# Nanobody substitutions against a GOLPH3/VPS74 family protein

The target was a GOLPH3/VPS74 family protein from Mangrovihabitans endophyticus.

Target sequence: MAKNKVDPPSSSVSAWYREPQDRLSLVPFADEFFRLAHHDATGRLLLSSPVTAVGLSAALLVELAFSRRIKISDGSVRVEDAAPPADALSHRVLDLISGEPNGHTIRTWLAFLRTFAYEAVAERMT

Starting nanobody, numbered sequentially along the chain: DVQLVESGGGLVQPGGSLRLSCAASESTLSKLAIAWYRQGPGEQRELVAVISASGLIEYADSVKGRFTISRDNAKNMVYLLMSNLRPEDTAVYYCNRPLGDPWGQGTQVTVSS

A model of the two together, with the target as the first chain:
């Protein structure tokens, strides 16, 4: 039970590579989807580009919902807690959502996020 | 690292049209998603339109059917054509990568009779 509170580098990096069945608990969800969407050996995309973009968009919203920054209910996305996430990409997506005080449907957010989600997740993974 | 410059703003009558331009001095815009944002007096900055590197386009509901985002890869430019302008479209308009930082100075659009 005693944990060294300064132990982030080894756990975050090694846990992300070639992890087994519980991938949602070990890596950011969008990064796992990105990895699964590409061929391990060649790096070629295994899904169509539009499907991948929407999947990554949904995964980014799931990351925020899992960390309790947003709530998705009745087809709408609402900010539940504006406290900045530690992850820079999650923080910037939360800021984007927070900047829309009237709120929007999940469909609207997926439509916007798909225009840049691939690029954003790829940058986070490098 | 990507520096974007907005231009084309001005004073226009309600119902009028205006085309905004977004240029990069050192980067190829054709590889980037580019978004237009606006910020009215005393308001938060809001997303208006976005065009992906592959050409996917989305608009905020408040401008859908009136605004058109486009890119011209030969000129390395992204445009926002604003039609049927209304006083509530008055704002400083910015272009940026959708999650980008820093922000440029923007270009002022004023819709007034």
């Amino acid at each position: 039970m005693a944990k060294n509170k300064v132990d982030p580098p080894s756990s975050s990096v090694s846990a992300w590579y070639r992890e087994p069945q519980d991938r949602l608990s070990l890596v950011p969800f969008a990064d796992e989807f990105f990895r699964l969407a590409h061929h391990d050996a060649t790096g070629r995309l295994l899904l169509s580009s539009p499907v991948t973009a929407v999947g990554l968009s949904a995964a980014l919203l799931v990351e925020l919902a899992f960390s309790r920054r947003i709530k998705i209910s009745d087809g709408s996305v609402r900010v539940e807690d504006a406290a900045p996430p530690a992850d820079a990409l999650s923080h910037r997506v939360l800021d984007l959502i927070s900047g829309e005080p009237n709120g929007h449907t999940i469909r609207t957010w997926l439509a916007f996020l798909r225009t840049f989600a691939y690029e954003a997740v790829a940058e986070r993974m490098t | 690292d990507v520096q974007l410059v907005e231009s084309g703003g001005g004073l226009v009558q309600p119902g009028g049209s205006l085309r905004l331009s977004c240029a990069a001095s050192e980067s190829t815009l054709s590889k980037l998603a580019i978004a237009w944002y606006r910020q009215g007096p005393g308001e938060q900055r809001e997303l208006v339109a976005v065009i992906s590197a592959s050409g996917l386009i989305e608009y905020a509901d408040s401008v859908k059917g009136r605004f058109t985002i486009s890119r011209d890869n030969a000129k390395n430019m992204v445009y926002l054509l604003m039609s049927n302008l209304r006083p509530e479209d008055t704002a400083v308009y910015y272009c940026n990568r959708p999650l980008g930082d820093p922000w440029g100075q923007g270009t002022q659009v004023t819709v007034s009779s």

All structures and binding effects described here were predicted by computation, not measured.

## Mutant 1: R to S at position 97 and P to L at position 98

In the binder's CDR3, R97 formed salt bridges with target E119 and E123, while P98 rested on target F116. Changing them to serine and leucine was predicted to destabilize the complex severely, and the starting design remained the baseline. No reliable pose emerged. Losing the charge, the proline's rigidity or both could have been responsible.

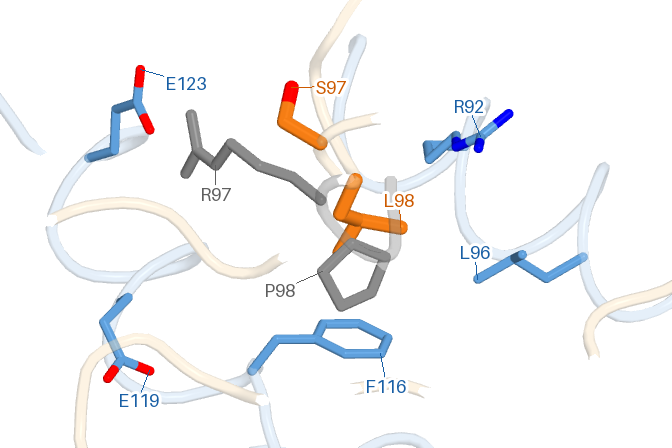
R97S and P98L near target R92, F116, E119 and E123, with old side chains gray, new ones orange and target residues blue. Only one of the repeated predictions is pictured each time, with dashes for its possible hydrogen bonds; the text follows the consensus of the predictions, so the two can differ.

## Mutant 2: V to S at position 50

V50, in the binder's CDR2, lay against target F112 and T115. Serine left predicted binding essentially unchanged and was not kept. It hydrogen-bonded to T115 but lost F112, while the backbone of binder L99 gained a hydrogen bond to target R92. The polar gains may have offset the lost nonpolar contact.

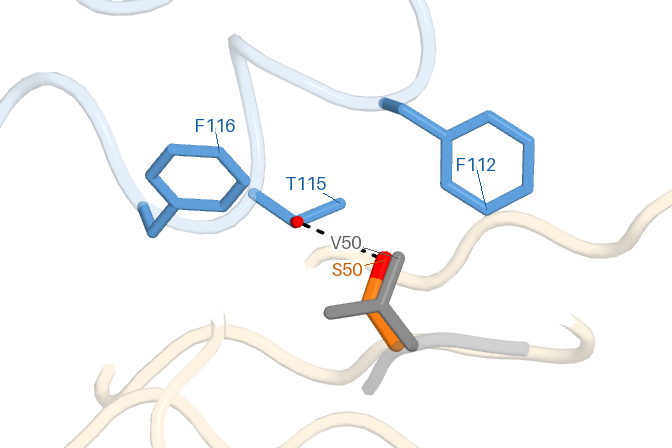
V50S beside target F112, T115 and F116.

## Mutant 3: S to G at position 52

The binder's CDR2 residue S52 contacted target T115. With glycine there, the modelled interface improved, and this mutant became the baseline. G52 only grazed T115, but binder L56 now packed against it. Removing a small polar side chain probably let the leucine settle onto the target helix.

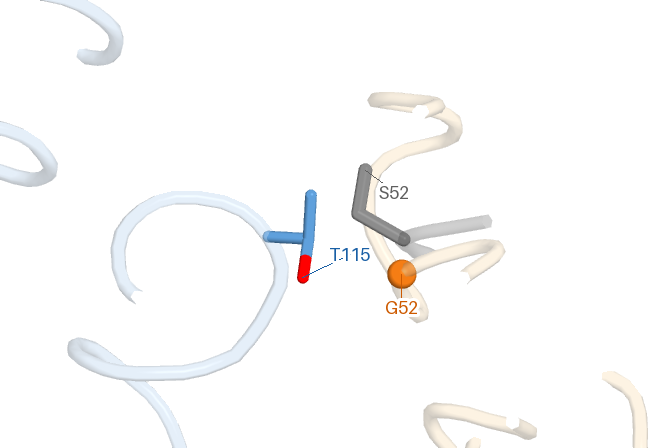
S52G beside target T115.

## Mutant 4: L to D at position 99

L99, in the binder's CDR3, touched target R92, V93, L96 and F116. Aspartate was predicted to diminish binding sharply and was discarded. No dependable pose was found. Although R92 offered an opposite charge, the other neighbours were nonpolar, and burying a carboxylate among them was probably costly.

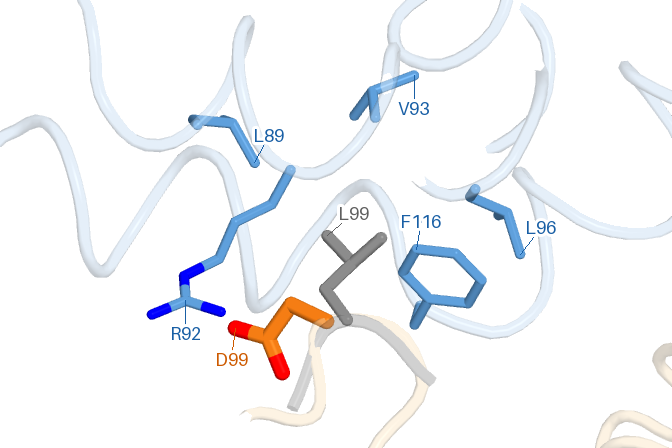
L99D with target R92, V93, L96 and F116.

## Mutant 5: L to I at position 56

The binder's CDR2 residue L56 lay across target R114 and T115. The modelled interface deteriorated with isoleucine, so leucine stayed. I56 kept T115 but lost R114, although binder E58 picked up contact with T115. Isoleucine branches closer to the backbone, a shape that may have fitted this surface less well.

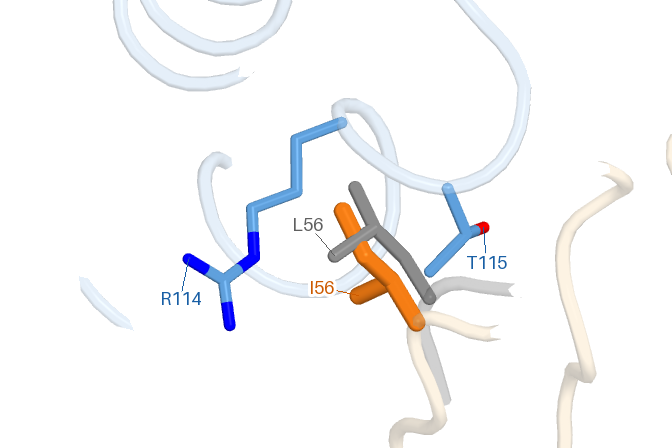
L56I beside target R114 and T115.

## Mutant 6: L to F at position 56 and L to R at position 99

Binder L56 touched target R114 and T115, and binder L99 met the patch around target R92, L96 and F116. Together, phenylalanine and arginine were predicted to destabilize the complex greatly, and neither was retained. The mutant had no trustworthy pose. Arginine may have been repelled by R92, or the aromatic ring may have been too bulky.

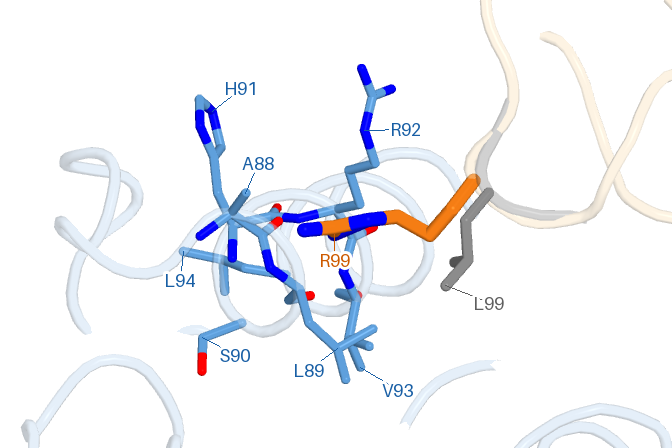
L99R with the target stretch from A88 to L94, including R92.

## Mutant 7: P to G at position 98

Binder P98 sat against the ring of target F116. Glycine caused a steep fall in predicted binding, so proline stayed. No pose could be assigned with confidence. Proline both supplies a nonpolar surface and restricts the backbone, and glycine probably deprived CDR3 of both benefits.

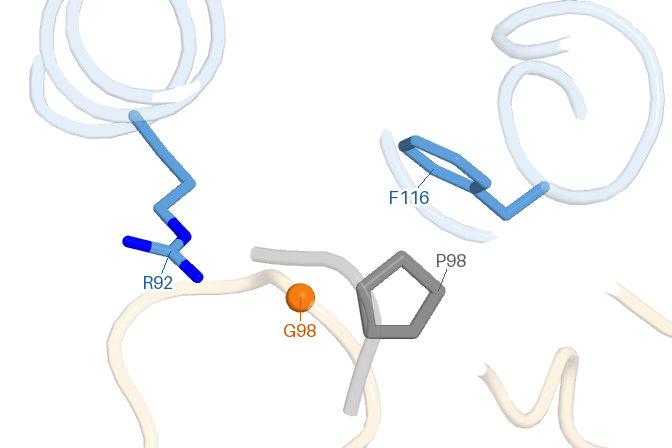
P98G near target R92 and F116.

## Mutant 8: A to Q at position 33 and E to L at position 58

A33, in the binder's CDR1, touched target F116. E58, in CDR2, lay on target A111 and F112 and formed a salt bridge with R114. With glutamine and leucine in their places, the modelled interface deteriorated badly, and the baseline stood. There was no reliable pose. Crowding at position 33 and loss of the salt bridge were both plausible causes.

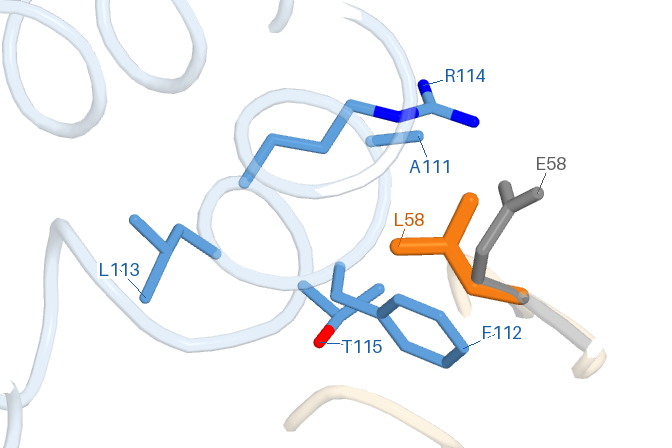
E58L with target A111, F112, R114 and T115.

## Mutant 9: A to L at position 33 and I to S at position 57

Binder A33 contacted target F116, whereas I57 in CDR2 only brushed target R114 and T115. Leucine and serine together were predicted to diminish binding drastically and were dropped. The pose was left uncertain. Leucine may have been too large beside F116, though the substitution at position 57 could also have contributed.

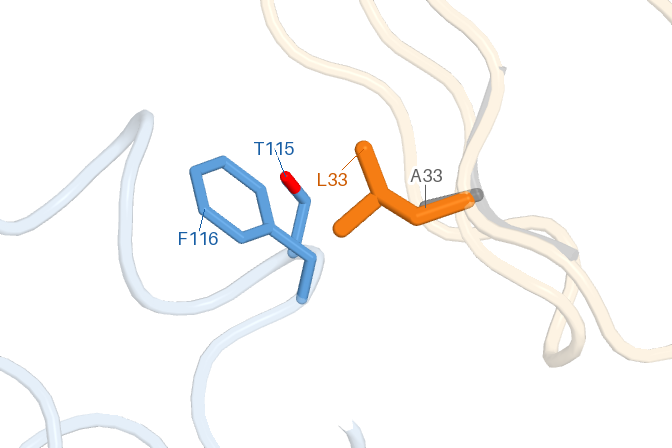
A33L beside target T115 and F116.

## Mutant 10: L to V at position 56 and L to G at position 99

Binder L56 covered target R114 and T115, while binder L99 touched target R92, V93, L96 and F116. Shortening them to valine and glycine was predicted to stabilize the complex, making this the new baseline.

V56 kept only T115, G99 made faint contact with target R92, D95 and L96, and binder R97 lost its salt bridge to target E123. These reduced contacts did not explain the gain. Glycine may have allowed CDR3 a more comfortable conformation, but this pair alone could not separate the two effects.

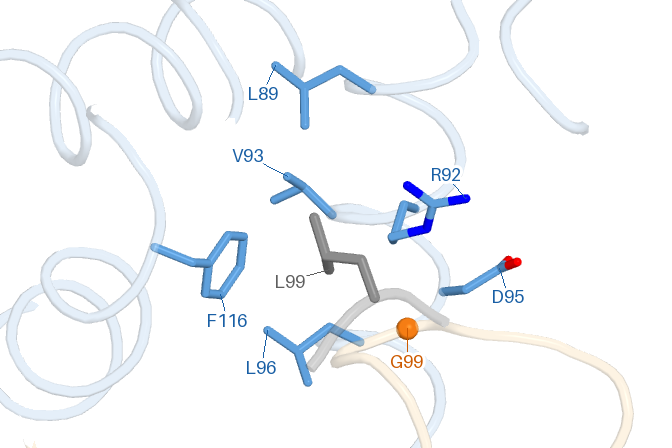
L99G with target R92, V93, D95, L96 and F116.

## Mutant 11: V to L at position 56

Binder V56 rested on target T115. Restoring leucine was predicted to boost binding, and the baseline advanced again. L56 also touched T115, and the backbone of neighbouring I57 gained a hydrogen bond to target R114, suggesting that leucine seated CDR2 better.

This mutant differed from mutant 3 only by L to G at position 99. The predicted gain in mutant 10 could therefore be credited to glycine.

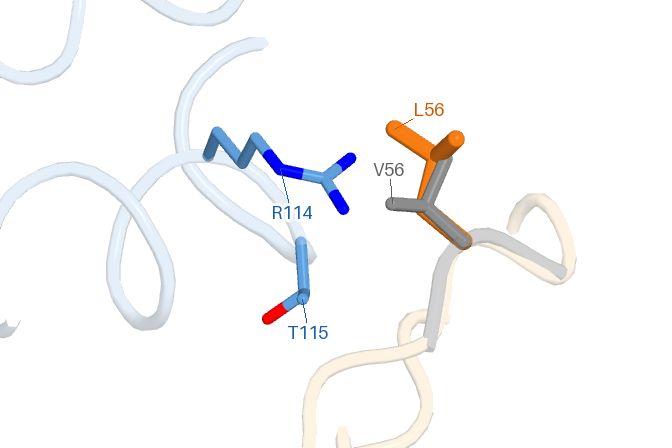
V56L beside target R114 and T115.

## Mutant 12: G to T at position 99

Binder G99 lay in light contact with target R92, D95 and L96. Threonine made no appreciable difference to the predicted stability of the complex, and glycine was retained. The nanobody took a different pose, with T99 against target E100, H104 and T108. The tie thus did not show that threonine fitted where glycine had been.

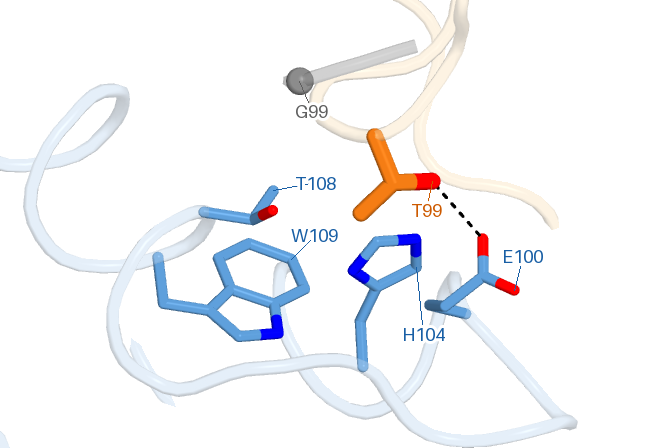
G99T with target E100, H104, T108 and W109.

## Mutant 13: A to F at position 33

The methyl group of binder A33 met target F116. Phenylalanine was predicted to destabilize the complex profoundly and was not adopted. No convincing pose remained. Aromatic rings can stack, but this site probably lacked room, a reading consistent with the earlier glutamine and leucine mutants.

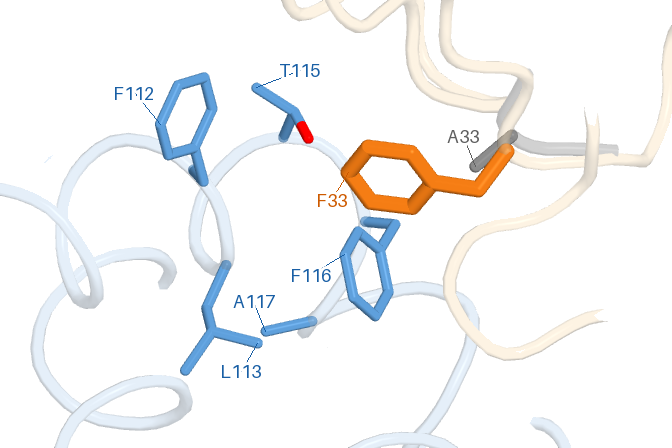
A33F near target F112, T115 and F116.

## Mutant 14: L to N at position 56

Binder L56 packed against target T115. On substitution with asparagine, the modelled interface deteriorated markedly, and the baseline was unchanged.

N56 still touched T115 and hydrogen-bonded to the backbone of target R114. Binder Y37 gained contact with target L96, and binder R97 regained its salt bridge to target E123. However, the backbone of binder I57 lost its bond to R114, and binder E46 came close to the like-charged target E100. These costs, with the loss of leucine's nonpolar surface, apparently outweighed the gains.

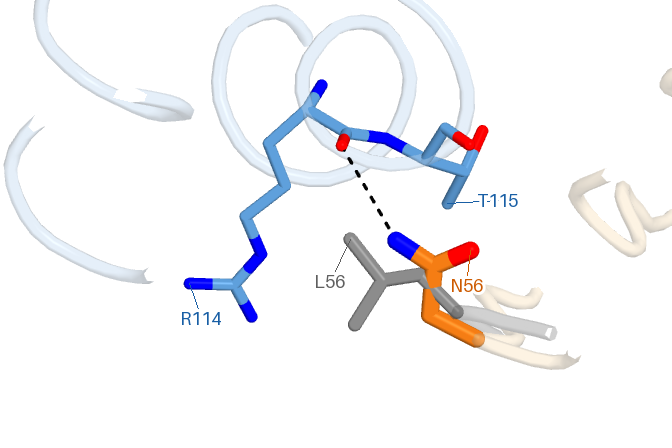
L56N beside target R114 and T115.

## Mutant 15: I to Y at position 57

Binder I57 hydrogen-bonded to target R114 through its backbone. Tyrosine was predicted to diminish binding greatly, so isoleucine stayed. The pose shifted, leaving Y57 without a consistent target contact. Even a backbone bond can depend on the side chain, and the larger ring may have disturbed the placement of CDR2.

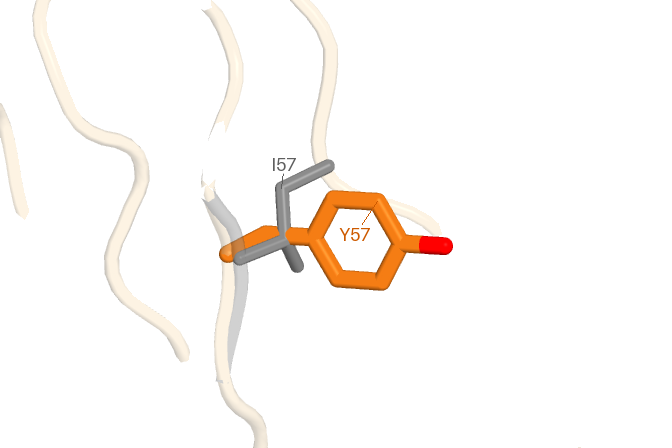
Close-up of I57Y in the binder.

## Mutant 16: V to I at position 50 and Y to V at position 59

In the binder's CDR2, V50 touched target F112 and T115, while Y59 only skimmed F112. Isoleucine and valine together were predicted to stabilize the complex, and both entered the baseline. I50 packed against F112 and F116, and V59 remained peripheral. Isoleucine's extra carbon may have filled space by the two rings, but neither substitution was tested alone.

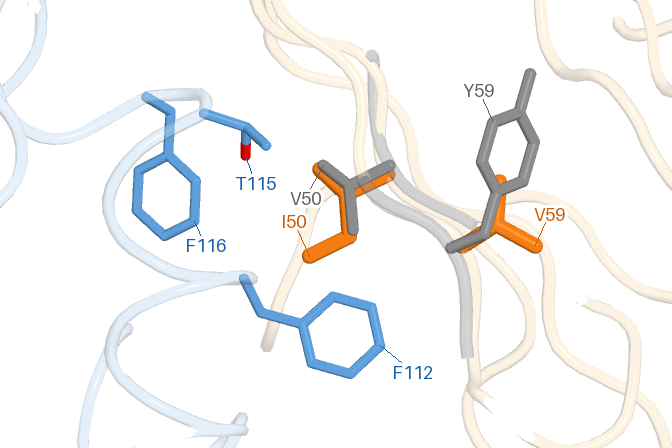
V50I and Y59V with target F112, T115 and F116.

## Mutant 17: E to D at position 58

Binder E58 lay along target A111 and F112 and paired with R114. With aspartate, the modelled interface deteriorated severely, and glutamate was kept. No reliable pose was obtained. The charge was the same, so the shorter chain probably could not both reach R114 and maintain the packing.

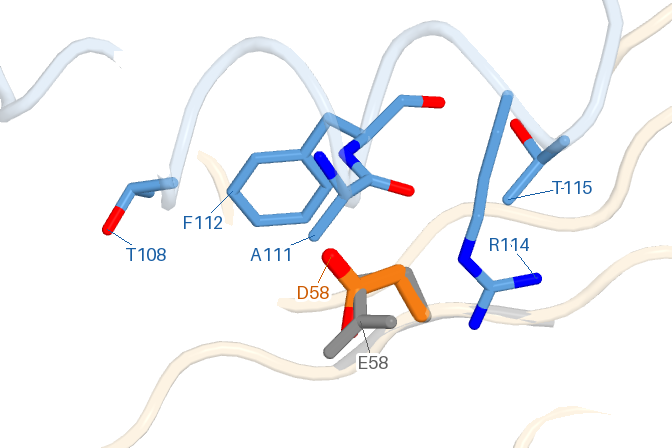
E58D with target A111, F112, R114 and T115.

## Mutant 18: E to W at position 58

Tryptophan replaced the same binder glutamate, the partner of target A111, F112 and R114. The substitution was predicted to destabilize the complex heavily and was rejected. The pose was again unresolved. Taken with the aspartate and leucine mutants, this suggested that the site needed both glutamate's length and its charge.

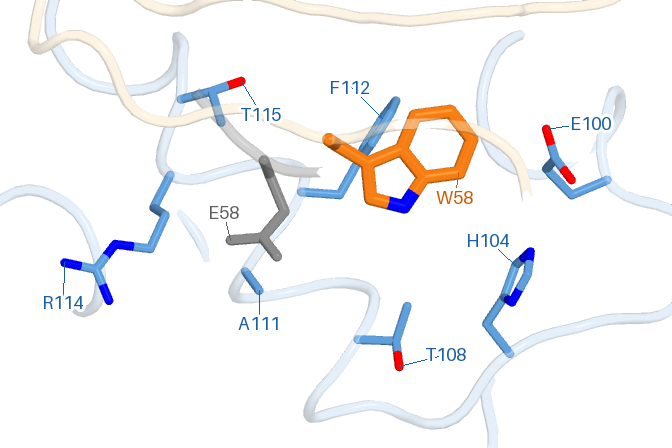
E58W with target A111, F112, R114 and T115.

## Mutant 19: R to Y at position 97

In this baseline, binder R97 lay against target R92, bringing like charges together. Tyrosine was predicted to diminish binding sharply, and arginine remained. No credible pose emerged. The contacts did not explain this, since removing a repulsion might have been expected to help. Arginine may have supported the conformation of CDR3.

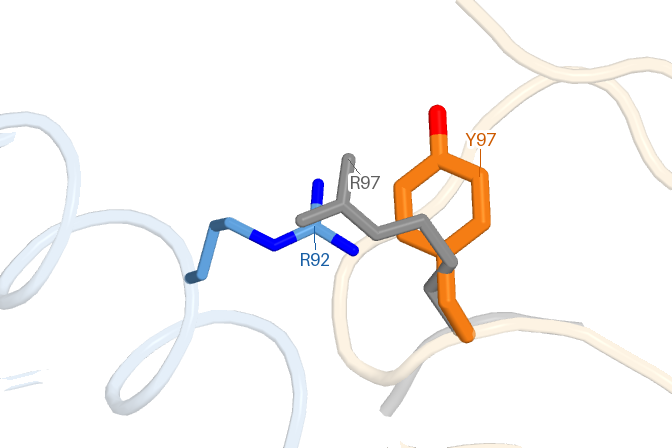
R97Y beside target R92.

## The final design

Mutant 16 was the best design overall, with a confidently modelled interface and far better predicted binding than the start. It carried V to I at position 50, S to G at position 52, Y to V at position 59 and L to G at position 99.

Final sequence: DVQLVESGGGLVQPGGSLRLSCAASESTLSKLAIAWYRQGPGEQRELVAIIGASGLIEVADSVKGRFTISRDNAKNMVYLLMSNLRPEDTAVYYCNRPGGDPWGQGTQVTVSS

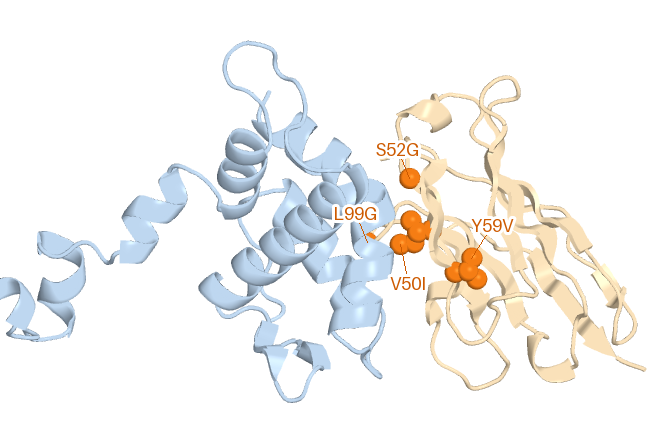
The final complex, with the target pale blue, the binder pale orange and side chains that differ from the start as orange spheres.

## What the target wants from a binder

The predictions favored compact nonpolar side chains against the helical surface formed by target L96, F112 and F116. Binder A33, L47, I50 and P98 covered it, with proline also bonding to target R92 through its backbone. At the edge, framework Q44 and L47 met the target loop at P101 and E100, respectively, though neither was varied.

Around target R114 and T115, the predictions favored leucine at binder position 56, isoleucine at 57 with its backbone hydrogen bond, and glutamate at 58 for the salt bridge. Glycine was preferred to the original residues at 52 and 99, probably for the room or flexibility it gave. Arginine was favored at 97 despite its like-charged neighbour.

The predictions argued against enlarging position 33, placing polar or beta-branched residues at 56, adding an aromatic ring at 57, altering 58, removing the proline at 98 or introducing charge at 99. Additional contacts alone were a poor guide to predicted binding at this site.